Designing a minibinder against a Chryseobacterium DUF4402 protein

The binder covers a patch of strands and adjoining loops on the target, a DUF4402 domain-containing protein from Chryseobacterium. This surface mixes nonpolar side chains with polar and charged ones, and the 78-residue minibinder meets it with two helices.

Target sequence: MKQFLFAAAGLFAFANVNAQTTGTVKLNVNLNPIQTIVVNGIEDVDLNYTSKADYENGVSSKKDNQLTIYSTGSYEVRVTSNTATISSGTKTMDVSSIQVIPTPGTGGQADATYTPQFLSGNEQTLVKSATGGVNKRITIEYKAAGLDTYIDNYIAGQTPTTYTANLTYSIVSK

Starting binder: SFAALNELITAEIKFEVFQIYLAKVRARIRENERQMRQGGGNAEQVRQRDAKDRRLEQETLQVLQRTQQRIAIVERQL

Co-folded model of the target and the binder:
Amino acid sequence: MKQFLFAAAGLFAFANVNAQTTGTVKLNVNLNPIQTIVVNGIEDVDLNYTSKADYENGVSSKKDNQLTIYSTGSYEVRVTSNTATISSGTKTMDVSSIQVIPTPGTGGQADATYTPQFLSGNEQTLVKSATGGVNKRITIEYKAAGLDTYIDNYIAGQTPTTYTANLTYSIVSK
Amino acid sequence: SFAALNELITAEIKFEVFQIYLAKVRARIRENERQMRQGGGNAEQVRQRDAKDRRLEQETLQVLQRTQQRIAIVERQL
């Protein structure tokens, strides 16, 4: 009895071995979004008018590697001023007279589009990238107007006369 | 969670970036000290710049400390 059942089980076991030649494992790679922008320091940006030539030609300040971004996939970097106008005493200045000029920083996103923008109370797109990036730096140059645009913005007894804009940089997934 | 992961990565990048910024501010302080030892016609301008740079150093150290504490908190949540 045992020998016949064992022989029949053996033949059946042979057939079953062929039915179990492969196995599968489900592997899931789950990618989650990351968008990060950091301003690289806490130092003010100063645009100083101290000569006749400054008022005629304007002034600029270049901040090497001012921004660092990390993005999963395509993105935009945008800038906005908290207000469209800034004041000192009773005098005002439009932020739209100030230009922001982005360029690739050290190890920056070379294949992105970098577009100079005038400041606005609305978001302005500085950088567009069709690809993501890790630790991509952006250099920002700030240029304030020439052509004696600010000649009437000085207030007697306030030396220097200061106009302050607060800027917000943002990163948006695209 | 996705929010916690993004917060951790943001804090880690900020910590690294501000360590680099701190090193730059400290290099300026060393140069200010050298210029004050040498003397010169701009001594008051150098003293004012040095005072500003030392304030920036202290503020940056506070940012680094807060950021490191934040990293530790978020890491425990993951």

Every structure here is modelled, and every verdict on binding is a prediction computed from the modelled interface, not a measurement. Each step makes one or more swaps in the incumbent, the best design so far, and is compared with it.

Step 1. Binder E59, on helix 2, rests against target I42. Would E59→R be expected to raise or lower binding?

Result: Neither; binding likely stays about the same, and the starting design remains the incumbent. R59 also rests against I42, which suggests that this contact depends little on charge.

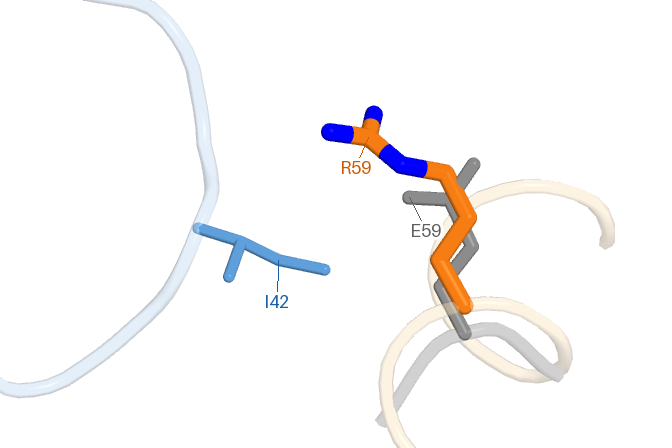
E59→R beside target I42, with the old side chain gray, the new one orange and target residues blue. The close-ups each come from a single predicted structure, whose polar contacts are dashed; the text counts only contacts that most of the models share.

Step 2. Binder F2, at the start of helix 1, lies against target N32. Is the F2→Y variant predicted to bind less or more avidly than the incumbent?

Result: About equally avidly in the model, so F2 stays. Y2 keeps the contact and adds a hydrogen bond to N32, for no clear gain.

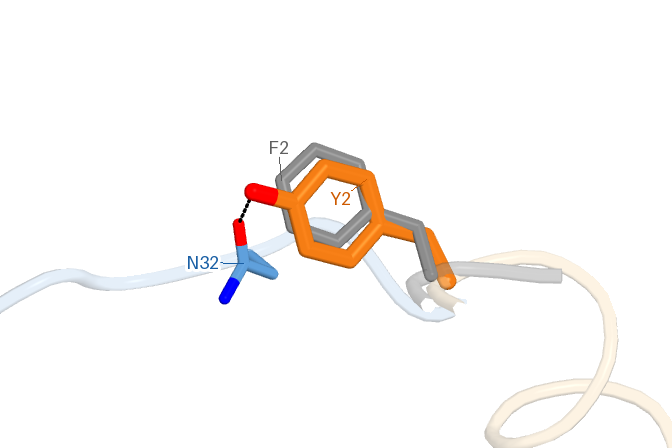
F2→Y beside target N32.

Step 3. Could F2→N, which replaces the ring touching target N32 with a small amide, boost binding?

Result: No, binding likely stays level, and the swap is dropped. N2 touches target P33 instead. An aromatic ring appears unnecessary here.

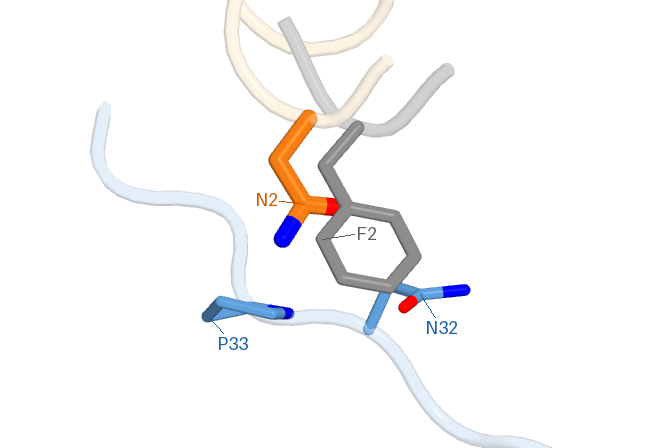
F2→N with target N32 and P33.

Step 4. Binder N6 hydrogen-bonds to the backbone of target Q35, while binder I13 nestles against target V38, T68 and Y70. Suppose N6→S and I13→V are introduced together. What happens to binding?

Result: Probably little change, and neither is kept. S6 only grazes Q35, and V13 meets target T36, V38 and Y70. The smaller pair seems tolerated, though their separate effects are unknown.

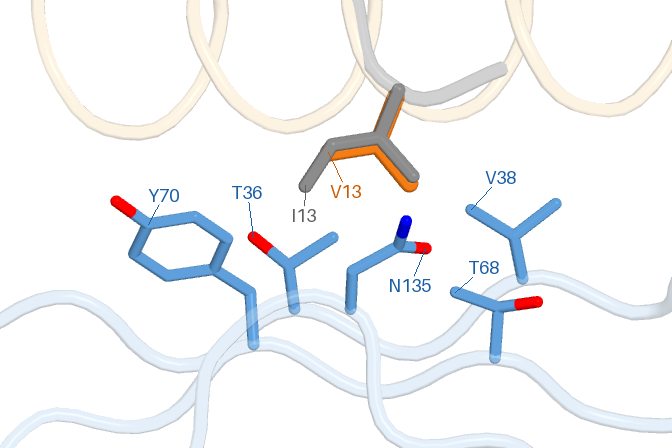
I13→V with target T36, V38, T68, Y70 and N135.

Step 5. How would binding shift if the binder took on N6→D, putting an acid in place of the amide that bonds to the backbone of target Q35?

Result: It would probably weaken, so N6 stays. D6 hydrogen-bonds to target T36 instead. Since the previous step gives up the Q35 bond without evident cost, the likelier problem is a negative charge close to the strand's backbone oxygens.

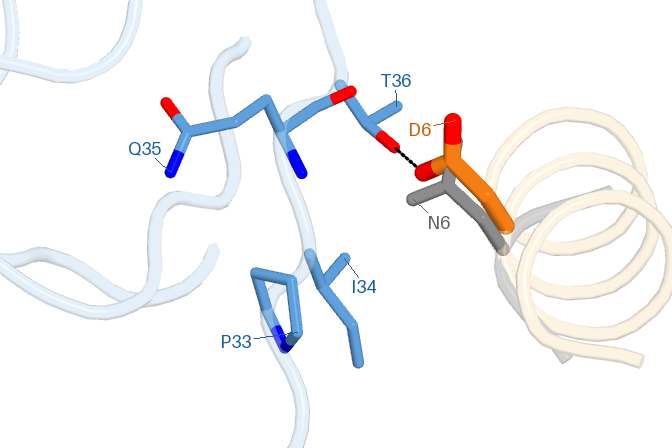
N6→D with target P33, I34, Q35 and T36.

Step 6. Binder K14, within helix 1, leans on target V38. Relative to the incumbent, would K14→P be expected to raise or lower binding?

Result: Lower it, most likely, and by a lot; the swap is rejected. The model cannot place this binder reliably, so its contacts are unknown. Proline lacks the backbone hydrogen that a helix uses for bonding, and probably distorts the helix bearing most of the interface.

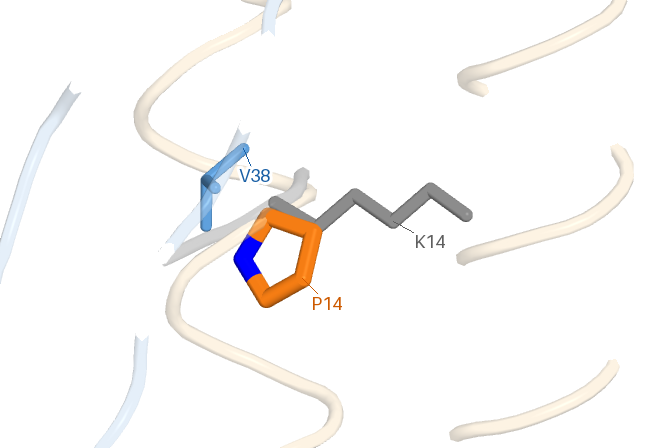
K14→P with target V38.

Step 7. Binder F18 covers G41 and I42 in a target loop. Would you expect the F18→Q variant to bind less or more avidly?

Result: Less avidly, by prediction, so F18 stays. Q18 still touches G41 but loses I42. A broad nonpolar ring probably covers this spot better than a flexible polar chain can.

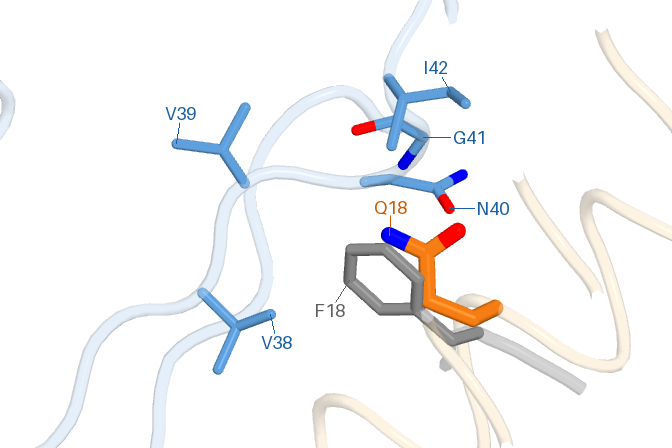
F18→Q with target V38, V39, N40, G41 and I42.

Step 8. Binder T10 hydrogen-bonds to target T36. Could T10→H boost binding?

Result: Yes, it likely does, and this variant becomes the incumbent. H10 keeps a hydrogen bond to T36, lies against target T36 and V38, and bonds to the backbone of target I37. Elsewhere, binder N6 gains a hydrogen bond to the backbone of target P33, and binder Y21 to that of target E43. Histidine plausibly helps because its ring covers more of the strand while its nitrogens reach polar partners.

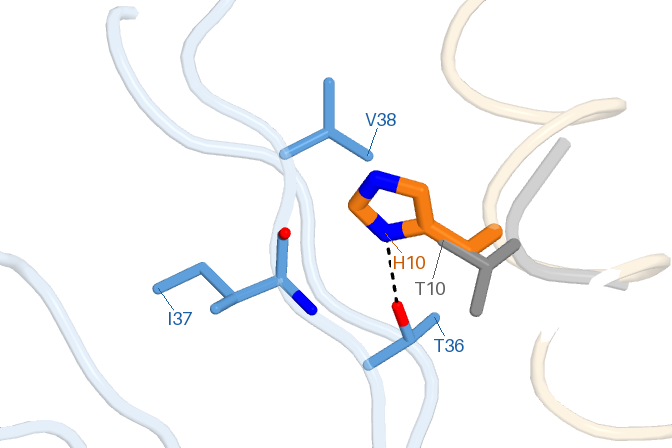
T10→H with target T36, I37 and V38.

Step 9. With H10 in place, binder E59 still touches target I42. Suppose E59→R is introduced now. What happens to binding?

Result: Probably very little, and the incumbent stands. R59 keeps the I42 contact. The bond from binder N6 to the backbone of target P33 disappears, apparently at little cost.

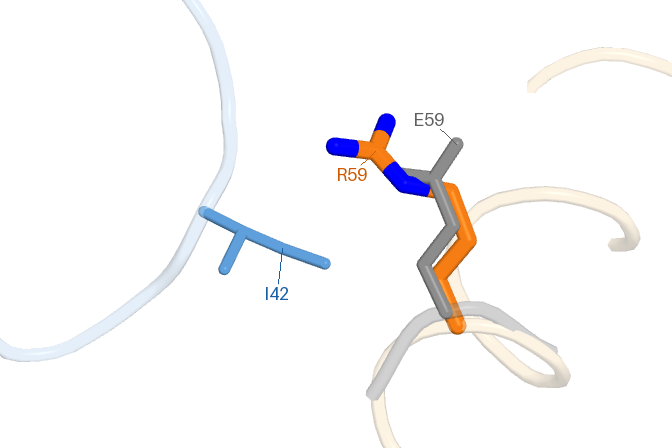
E59→R beside target I42.

Step 10. Binder V17 sits against target N40 and T68. How would binding shift with V17→N?

Result: It would probably strengthen, and N17 joins H10 in the incumbent. N17 stays against N40 and hydrogen-bonds to target T68 and R137. Binder E16 also gains a salt bridge to R137, while binder N6 loses its bond to target P33. These polar surroundings seem to reward hydrogen bonds that a valine side chain cannot make.

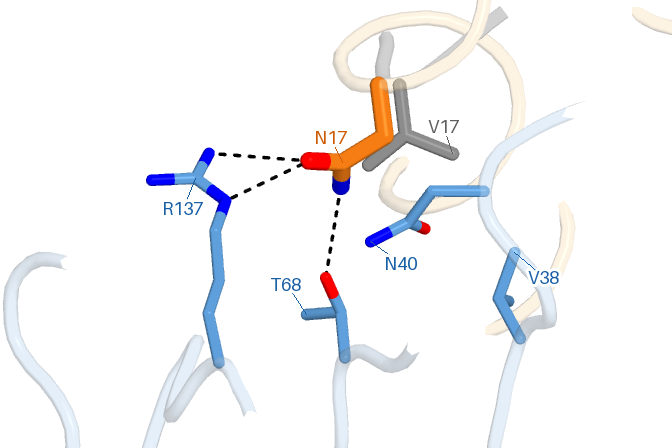
V17→N with target V38, N40, T68 and R137.

Step 11. Binder N6 bonds to the backbone of target Q35. Binder Y21 lies across target G41, I42 and E43 and bonds to the E43 backbone. Would N6→V together with Y21→F be expected to raise or lower binding?

Result: Neither; binding is likely about unchanged, and both swaps are dropped. V6 touches target I34, and F21 keeps G41 and E43, but the backbone bonds are gone. Binder I13 also loses target Y70, and binder E59 loses I42. The contacts do not explain why these losses cost so little.

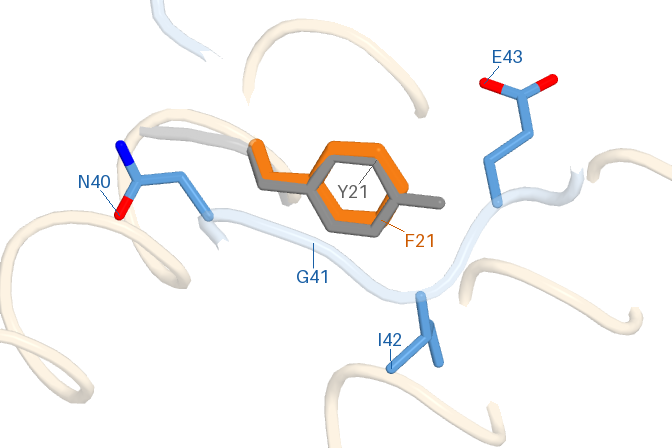
Y21→F with target N40, G41, I42 and E43.

Step 12. Binder E44, on helix 2, has no lasting contact with the target. Is the E44→Q variant predicted to bind less or more avidly?

Result: About equally avidly in the model, so E44 stays. Q44 does not engage the target either, which probably explains why removing the charge matters little.

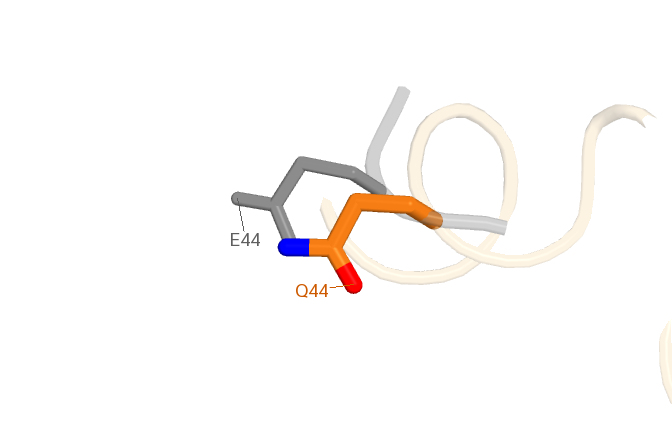
E44→Q, with no target residue near enough to draw.

Step 13. In the incumbent carrying H10 and N17, binder E59 remains against target I42. Could E59→R boost binding here?

Result: No, binding likely stays level, and E59 is retained. R59 again touches I42. Either residue's carbon stem can presumably supply this contact.

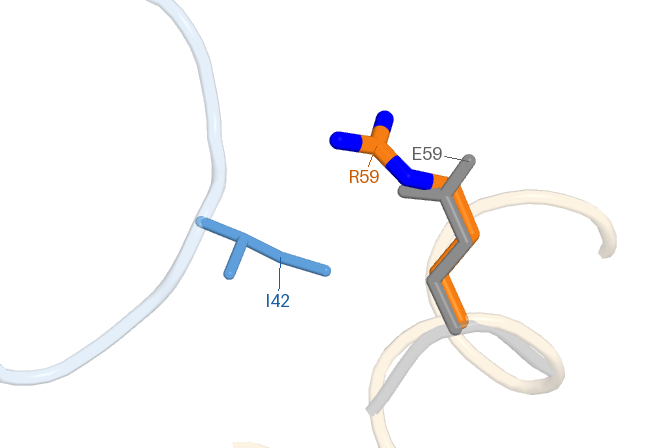
E59→R next to target I42.

Step 14. Binder T60, on helix 2, only brushes target I42. Suppose T60→L is introduced. What happens to binding?

Result: It probably weakens greatly, so T60 stays. L60 makes fuller contact with I42, but binder Y21 loses its own, and the salt bridge from binder E16 to target R137 breaks. Binder D53 also comes close to target E43, bringing negative charges together. New hydrogen bonds, from binder N17 to target N40 and from Y21 to E43, do not compensate. The bulkier leucine may force the helices into a less favorable position on the loop.

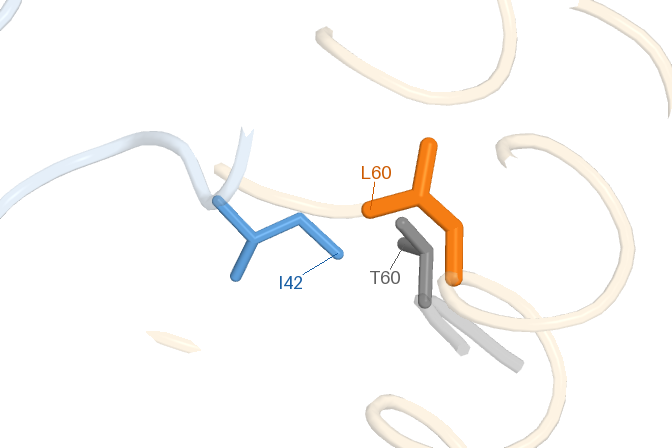
T60→L beside target I42.

Step 15. Binder T67, farther along helix 2, makes no consistent contact with the target. How would binding shift with T67→V?

Result: It would probably not shift, and the incumbent stands. V67 likewise stays out of the interface, so trading a hydroxyl for a methyl seems to matter little.

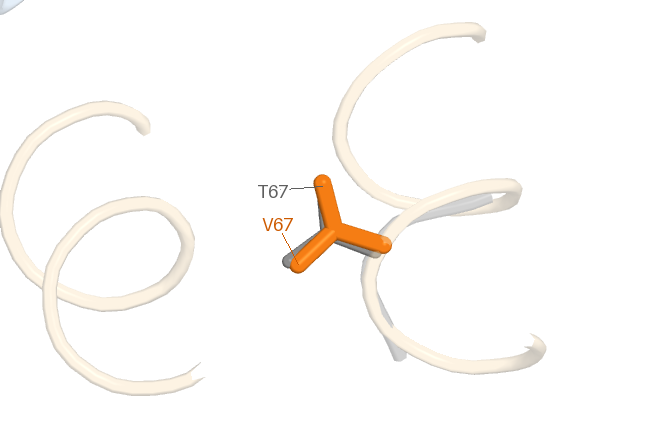
T67→V, with no target residue near enough to draw.

Step 16. Binder F2 lies against target N32, while binder N17 touches target N40 and hydrogen-bonds to target T68 and R137. Would F2→S together with N17→E be expected to raise or lower binding?

Result: Raise it, most likely, and both swaps enter the incumbent. S2 only skims target P33. E17 lies against N40 and T68, hydrogen-bonds to T68 and forms a salt bridge with R137, which binder E16 gives up. Pairing this acid with arginine is a plausible source of the gain, especially as earlier swaps at position 2 change little. Neither swap is tested alone, however, so the credit belongs to the pair.

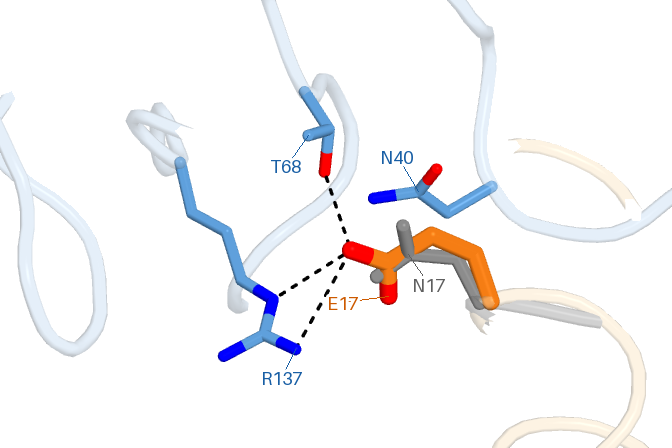
N17→E with target N40, T68 and R137.

The best design overall carries F2→S, T10→H and V17→E, the last reached by way of asparagine. It is predicted to bind far better than the starting design, and its interface is modelled with confidence.

Final binder: SSAALNELIHAEIKFEEFQIYLAKVRARIRENERQMRQGGGNAEQVRQRDAKDRRLEQETLQVLQRTQQRIAIVERQL

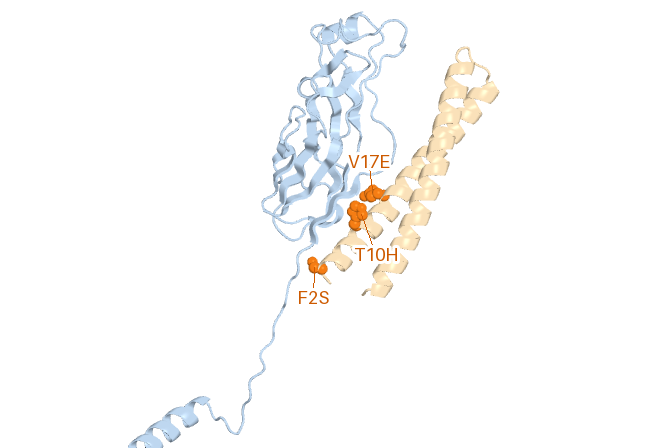
The whole final complex, with the target pale blue, the binder pale orange and the side chains that differ from the start as orange spheres.

The predictions favor an unbroken helix 1 along the target's strands, with polar groups placed where the target can answer them. At binder position 10, they favor histidine, which covers target T36 and V38 and reaches the I37 backbone. At position 17, they favor a polar side chain that engages target T68 and R137, with glutamate in the best design. At position 18, phenylalanine suits target G41 and I42 better than glutamine does.

Around these, binder L5, I9, I13 and K14 cover target I34, V38 and Y70, while binder Y21, L56 and E59 surround target I42. Salt bridges join binder R28 to target E43 and binder K52 to target D46, though no swap tests their worth. Binder positions 2, 44, 59 and 67 appear tolerant of the swaps tried.

The predictions argue against proline at binder position 14, aspartate at position 6 and the extra bulk of leucine at position 60. On this surface, an added contact is expected to help only if it fits with the rest of the interface.